# Substitutions in a minibinder against a DUF4387 protein

The target is a DUF4387 domain-containing protein from Alphaproteobacteria.

Target sequence: MVEFKLINIEENVWVVRFEITFYGTDNQGKSFREIKENSMKFDSSFEILNKLPFVSKENVEINFLLWVDKISPEKLVPLPHDYYSENVRYGEESVEVLEVYQN

Starting binder sequence: SPEARERLEELIARREELQDALDTGKVRTTSPFRIKLARKALNQAGKDEEKIAEGPSPEIEIQARALLNIAYTLLFQ

Predicted complex (target, then binder):
């Protein structure tokens, strides 16, 4: 999919805007909290993964969060480079959906 | 129709069983993320059931059942 154009353009391209929160300790042992924002586009191929049709923004949100449950956080945003990765926490519960809309 | 009402009652019963399991903590998962997401799915299934009660719709029934399957998977798989 990524390598191909969506030639038969689906009217149901959805956009999910979200933030993800990273927690951890820096190299001085102090706690930190960082928030990153991103957006992702989804078409009907993501419905197949969860078998939940994209007929409402609520269903799209549920489908997105199901996908988040399955993936590594790196697919959502780059991990902070200047933090020790073994001391950084992130995960599904750190993701908050901000907006869901259809293009 | 009696058949459509029976299918709706089955959906409602299944949703109520999952909701009770979630509310009493009788689920397999300990993930707060999965619990929150299952709750969202159950809420949406309830809204779909209200629409089915106003008039049977095979498409909405399929969606409601998918949502209940999703909630079950999140809580017990």
């Amino acid at each position: 999919m990524v390598e191909f154009k969506l030639i038969n353009i689906e009217e149901n391209v959805w956009v999910v805007r979200f933030e993800i929160t990273f927690y951890g300790t820096d190299n001085q042992g102090k706690s930190f909290r960082e928030i990153k924002e991103n957006s992702m586009k989804f078409d009907s191929s993501f419905e197949i993964l969860n078998k939940l049709p994209f007929v409402s923004k609520e269903n799209v949100e549920i489908n997105f969060l199901l996908w988040v449950d399955k993936i590594s956080p790196e697919k959502l945003v780059p991990l902070p480079h200047d933090y020790y990765s073994e001391n950084v926490r992130y995960g599904e519960e750190s993701v908050e959906v901000l907006e869901v809309y259809q293009n | 129709s009696p058949e459509a009402r029976e299918r709706l009652e089955e959906l409602i019963a299944r949703r109520e069983e999952l909701q009770d399991a979630l509310d009493t903590g009788k689920v397999r998962t300990t993930s707060p993320f999965r619990i929150k997401l299952a709750r969202k799915a159950l809420n949406q299934a309830g809204k779909d059931e209200e629409k089915i009660a106003e008039g049977p719709s095979p498409e909405i029934e399929i969606q409601a059942r998918a949502l209940l399957n999703i909630a079950y998977t999140l809580l017990f798989q």

All structures and binding changes described here are computed predictions, not experimental observations.

## Arg34→Gln/Ala41→Gly/Gln44→Phe

In the binder's second helix, Arg34 forms a salt bridge with target Asp69, Ala41 grazes target Ile62, and Gln44 brushes target Glu58, Asn59 and Ile62. This mutant is predicted to be strongly deleterious, with no reliable binding pose. Losing the salt bridge may contribute, but the substitutions cannot be judged separately.

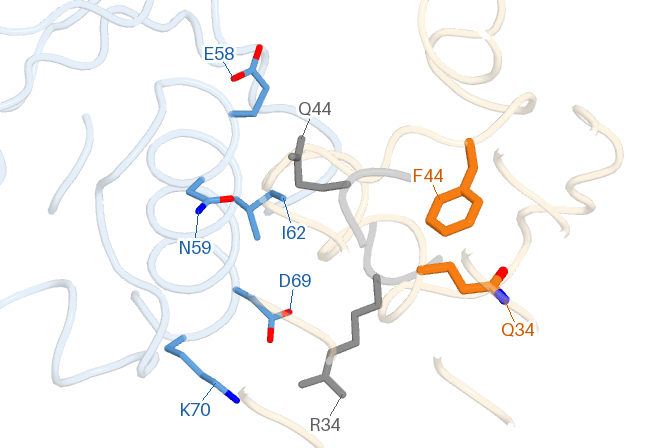
Gln44→Phe and Arg34→Gln, overlaid on the parent pose near target Glu58, Asn59, Ile62, Asp69 and Lys70, with old side chains gray, new ones orange and target residues blue. The close-ups each come from a single predicted structure, whose polar contacts are dashed; a bond that most other predictions lack is treated as absent in the text.

## Leu37→Ala/Ala66→Leu/Leu67→Ile

Binder Leu37 rests against target Ile62, Leu65 and Leu66. In the binder's third helix, Ala66 skims target Lys51 and Leu52, and Leu67 packs on that same leucine. The predicted effect is severely deleterious, and no convincing complex emerges. Alanine at 37 plausibly leaves a hydrophobic patch uncovered.

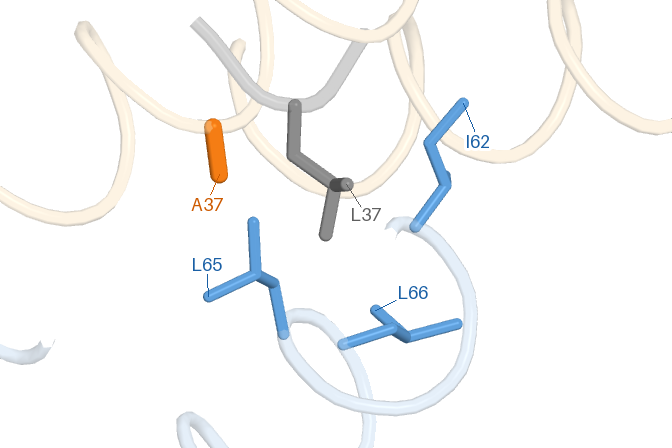
Leu37→Ala beside target Ile62, Leu65 and Leu66.

## Phe33→Glu/Leu67→Phe/Ile70→Leu

Binder Phe33 lies across target Leu65, Val68, Asp69 and Glu92, while binder Leu67 and Ile70 share target Leu52, with Ile70 also reaching target Leu66. These changes are predicted to be highly deleterious, leaving the pose uncertain. One possible cause is that glutamate brings negative charge to a greasy surface bordered by acids.

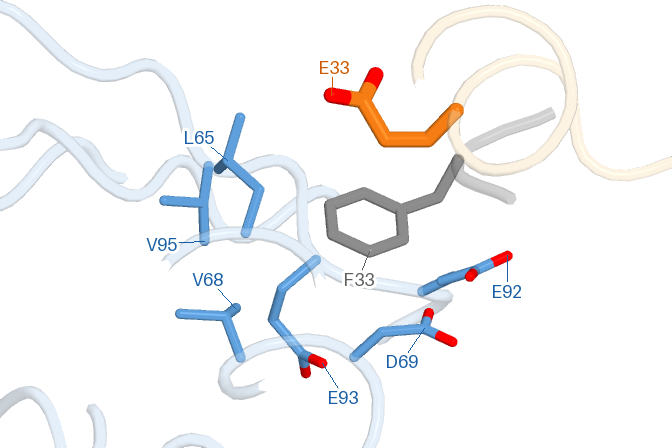
Phe33→Glu with target Leu65, Val68, Asp69, Glu92, Glu93 and Val95.

## Leu37→Asn/Ile70→Leu/Leu74→Gly

Binder Leu37, Ile70 and Leu74 converge on target Leu66. The mutant is predicted to be strongly deleterious and has no dependable pose. Asparagine and glycine both remove hydrophobic surface, and glycine may also loosen the helix.

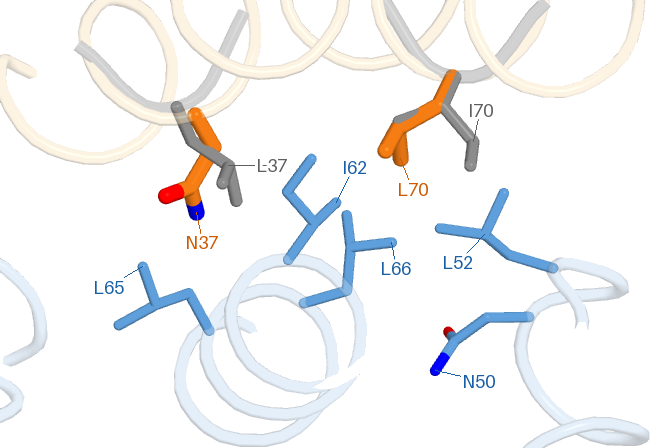
Ile70→Leu and Leu37→Asn, overlaid on the parent pose near target Asn50, Leu52, Ile62, Leu65 and Leu66.

## Gln63→Glu/Ile70→Met/Leu74→Met

Binder Gln63 hydrogen-bonds to target Asn59, while Ile70 and Leu74 cover target Leu66. A large deleterious effect is predicted. Yet the old contacts survive, binder Glu63 adds packing on target Pro53 and Phe54, and binder Met74 reaches target Asp69. The contacts do not explain the loss.

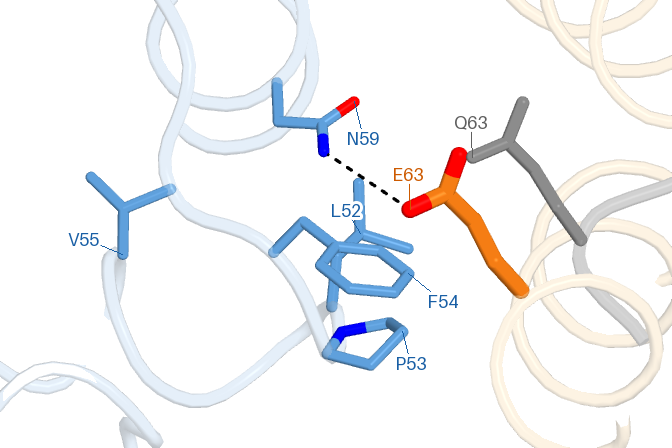
Gln63→Glu among target Leu52, Pro53, Phe54, Val55 and Asn59.

## Ala66→His

Binder Ala66 only grazes Lys51 and Leu52 in a target loop. Histidine here is predicted to be deleterious. It finds no stable contact, and neighboring binder Leu67 loses its hold on target Leu52, suggesting that the larger ring disturbs the fit against the loop.

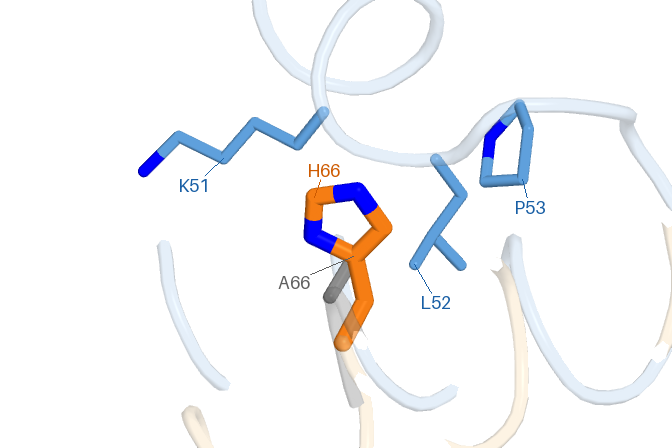
Ala66→His next to target Lys51, Leu52 and Pro53.

## Ile62→Glu

The binder's Ile62, in its third helix, has no lasting contact with the target. The substitution is predicted to be beneficial, and this mutant becomes the parent sequence. The glutamate lightly touches target Pro53, while binder Lys40 gains packing on target Glu61 and Ile62. The benefit may be indirect, through a change in how the helices sit.

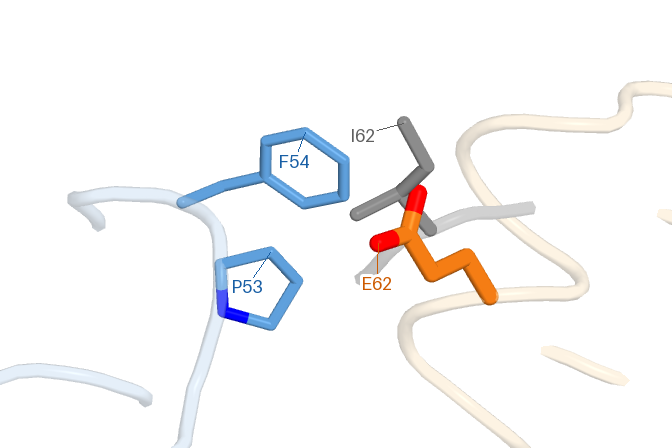
Ile62→Glu near target Pro53 and Phe54.

## Phe33→Ile/Lys40→Glu/Gln44→Ser

In the parent sequence, Phe33 covers target Leu65, Val68 and Asp69, Lys40 forms a salt bridge with target Glu61, and Gln44 leans on target Glu58. The combination is predicted to be highly deleterious, with no trustworthy pose. Reversing the charge at 40 probably turns attraction into repulsion, though the smaller side chains at 33 and 44 could also matter.

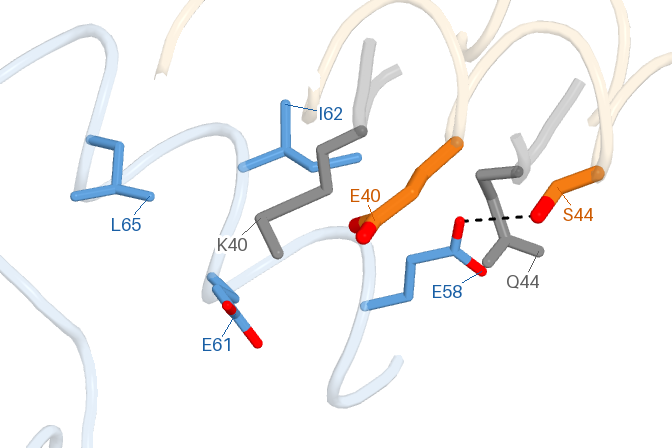
Lys40→Glu and Gln44→Ser facing target Glu58, Glu61, Ile62 and Leu65.

## Lys40→Arg/Ala41→Ile/Gln63→Asn

Binder Lys40 pairs with target Glu61, and Ala41 barely reaches target Ile62. Binder Gln63 now lies on target Pro53 and Phe54 while hydrogen-bonding to Asn59. Together, the substitutions are predicted to be beneficial, and all join the parent sequence.

Arg40 keeps the salt bridge, though not the lysine's packing, and Asn63 preserves the glutamine's contacts. Binder Ile41, Gln44 and Leu67 now all pack on target Ile62. Better burial of that hydrophobic side chain is a plausible explanation, but no single substitution can take the credit.

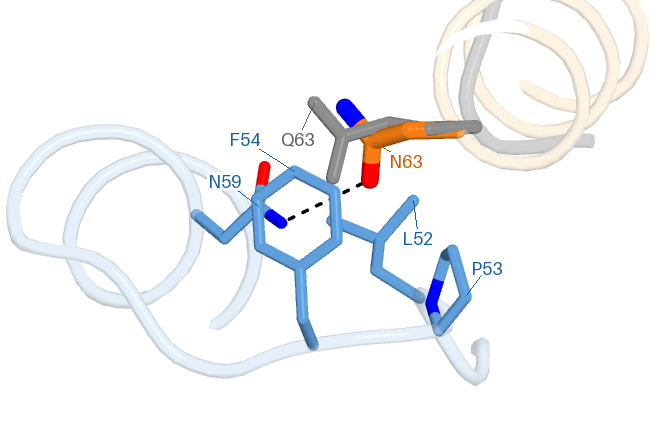
Gln63→Asn with target Leu52, Pro53, Phe54 and Asn59.

## Arg34→Gly/Leu37→Gln/Asn63→Ser

Binder Arg34 pairs with target Asp69, Leu37 sits on target Leu65 and Leu66, and Asn63 hydrogen-bonds to target Asn59. The prediction is strongly deleterious, and the binder cannot be placed reliably. Charge pairing, hydrophobic packing and hydrogen bonding may all suffer at once.

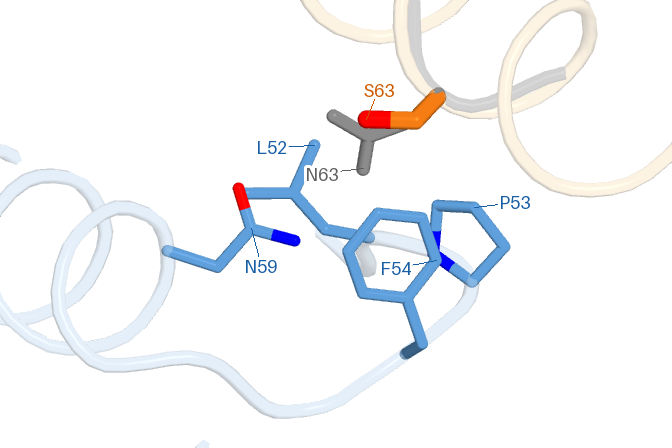
Asn63→Ser, overlaid on the parent pose near target Leu52, Pro53, Phe54 and Asn59.

## Ile70→Thr

Binder Ile70 spans target Leu52 and Leu66. Threonine is predicted to be neutral, so the parent sequence stays. The smaller side chain still touches target Leu66 but releases Leu52, suggesting that this particular contact is dispensable.

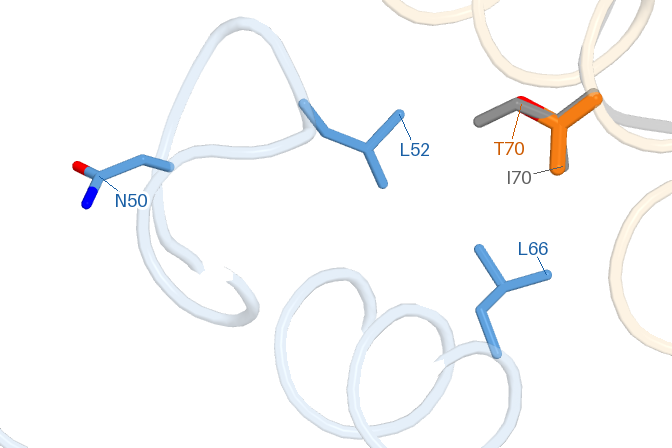
Ile70→Thr beside target Asn50, Leu52 and Leu66.

## Arg34→Val/Glu62→Phe/Ile70→Val

Binder Arg34 holds target Asp69, Glu62 now rests on target Pro53, and Ile70 spans target Leu52 and Leu66. This mutant is predicted to be severely deleterious. Binder Phe62 and Val70 retain their positions' contacts, but Val34 only brushes Asp69, and binder Leu67 slips off target Ile62. The missing salt bridge is a likely contributor, although it is not tested alone.

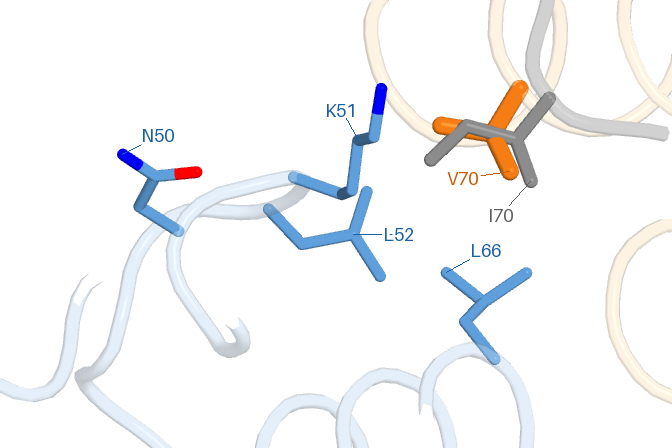
Ile70→Val with target Asn50, Lys51, Leu52 and Leu66.

## Ile41→Leu/Glu59→Ile/Leu67→Tyr

Binder Ile41 packs on target Ile62, Glu59 on target Phe54, and Leu67 on target Leu52 and Ile62. The set is predicted to be deleterious. Those contacts persist, Tyr67 adds a hydrogen bond to target Asn59, and binder Arg40 gains a salt bridge with target Glu58. However, binder Gln44 leaves target Ile62, so the added bulk may unsettle the packing.

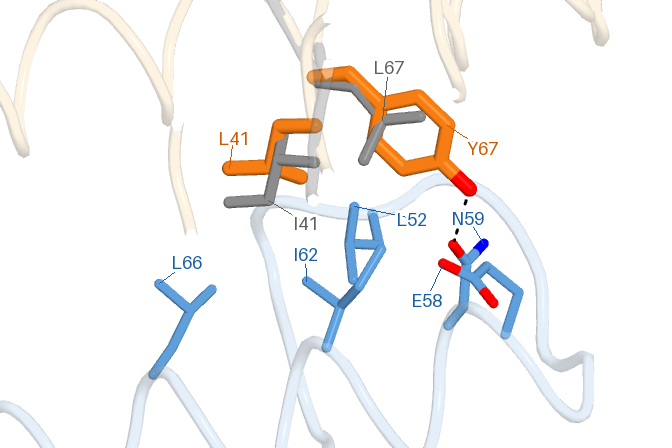
Leu67→Tyr and Ile41→Leu among target Leu52, Glu58, Asn59, Ile62 and Leu66.

## Glu54→Lys

Binder Glu54, in the second helix, makes no steady target contact. The charge reversal is predicted to be neutral and is not kept. Lysine finds no partner either, as expected away from the interface.

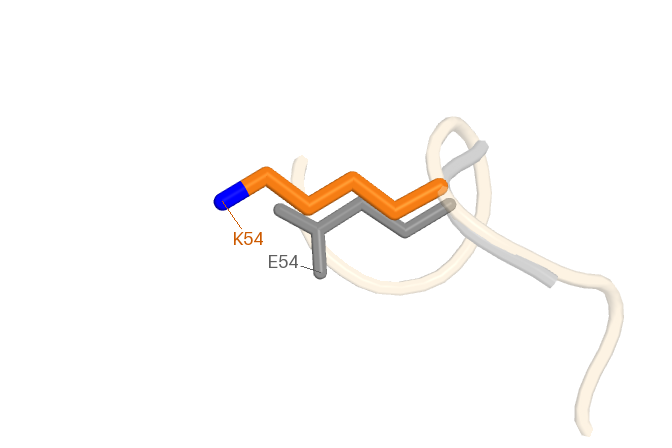
Glu54→Lys, with no target residue close enough to show.

## Ile70→Ser

Binder Ile70 contacts target Leu52 and Leu66. The predicted effect of serine is neutral, leaving the parent sequence unchanged. Binder Ser70 and Leu67 both lose target Leu52, while binder Arg40 gains target Ile62 and binder Ile41 gains target Leu66. This repacking may offset the loss.

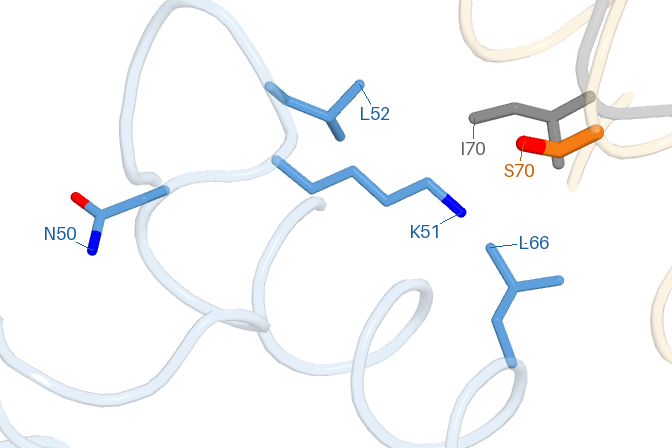
Ile70→Ser near target Asn50, Lys51, Leu52 and Leu66.

## Arg34→Lys

Binder Arg34 forms its salt bridge with target Asp69 close to the like-charged target Lys70. Lysine is predicted to be neutral, and arginine stays. The salt bridge and packing remain, without the close approach to Lys70, so either positive side chain appears to serve.

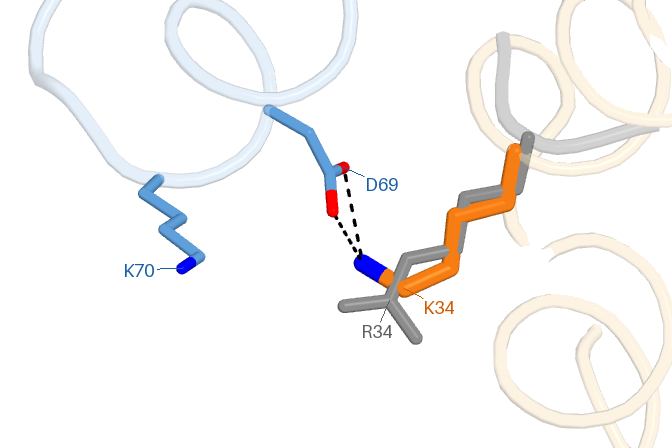
Arg34→Lys facing target Asp69 and Lys70.

## Leu67→Phe

Binder Leu67 nestles against target Leu52 and Ile62. Phenylalanine is predicted to be strongly deleterious. It touches the same residues, so contacts alone give no explanation. Together with the tyrosine mutant, it suggests that an aromatic ring fits this space poorly.

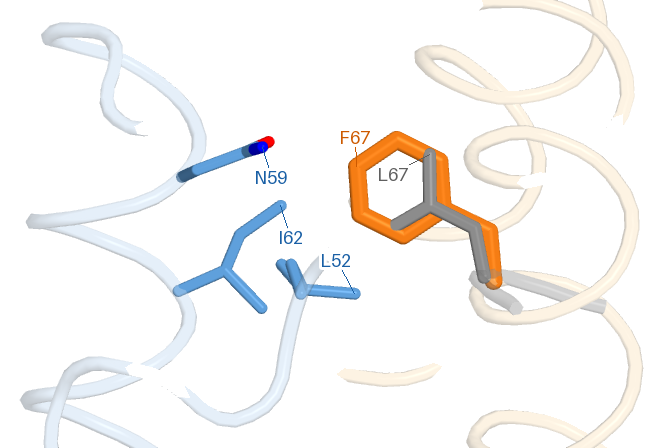
Leu67→Phe with target Leu52, Asn59 and Ile62.

## Leu37→Gln

Binder Leu37 covers target Leu65 and Leu66. This substitution is predicted to be highly deleterious. Glutamine keeps only target Leu65, and binder Phe33 loses target Val68. A polar amide probably suits this hydrophobic patch badly, consistent with the earlier mutants that replace Leu37.

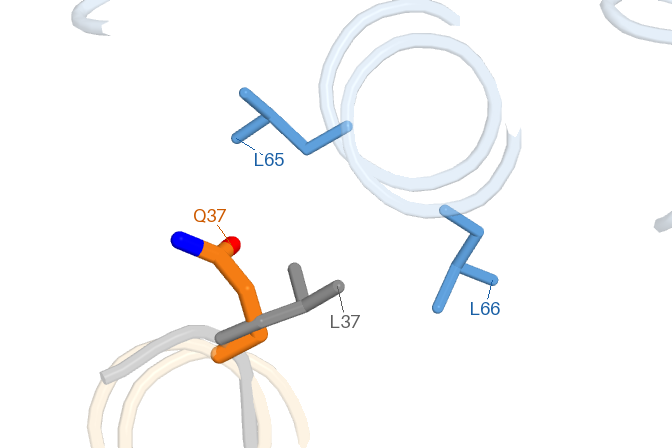
Leu37→Gln against target Leu65 and Leu66.

## What the predictions favor

The best design carries Lys40→Arg/Ala41→Ile/Ile62→Glu/Gln63→Asn. It is predicted to be far better than the starting binder, with a confidently modelled interface.

Final binder sequence: SPEARERLEELIARREELQDALDTGKVRTTSPFRIKLARRILNQAGKDEEKIAEGPSPEIEENARALLNIAYTLLFQ

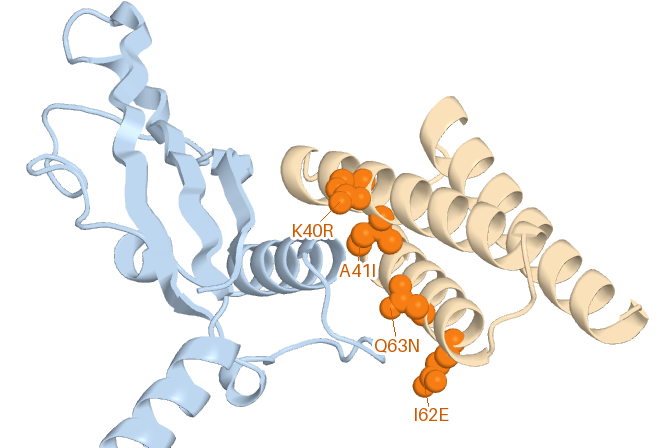
The final complex, with the target pale blue, the binder pale orange and side chains that differ from the start as orange spheres.

The predictions favor close hydrophobic packing over the target's helical Ile62, Leu65, Leu66 and Val68 and its loop residue Leu52. The clearest preferences are for leucine at binder positions 37 and 67. Binder Phe33, Ile41 and Leu74 complete this surface, though they are only tested in combinations.

Around it, the favored design places positive side chains at binder positions 34 and 40, opposite target Asp69 and Glu61, and either arginine or lysine makes each salt bridge. An amide at binder 63 hydrogen-bonds to target Asn59, and glutamate is preferred to isoleucine at binder 62, beside target Pro53. Binder position 70 tolerates small polar residues, and 54 accepts either charge.

The changes to avoid are a polar residue at binder 37, an aromatic ring at 67, histidine in place of the small Ala66 and, less certainly, loss of the positive charge at 34 or 40.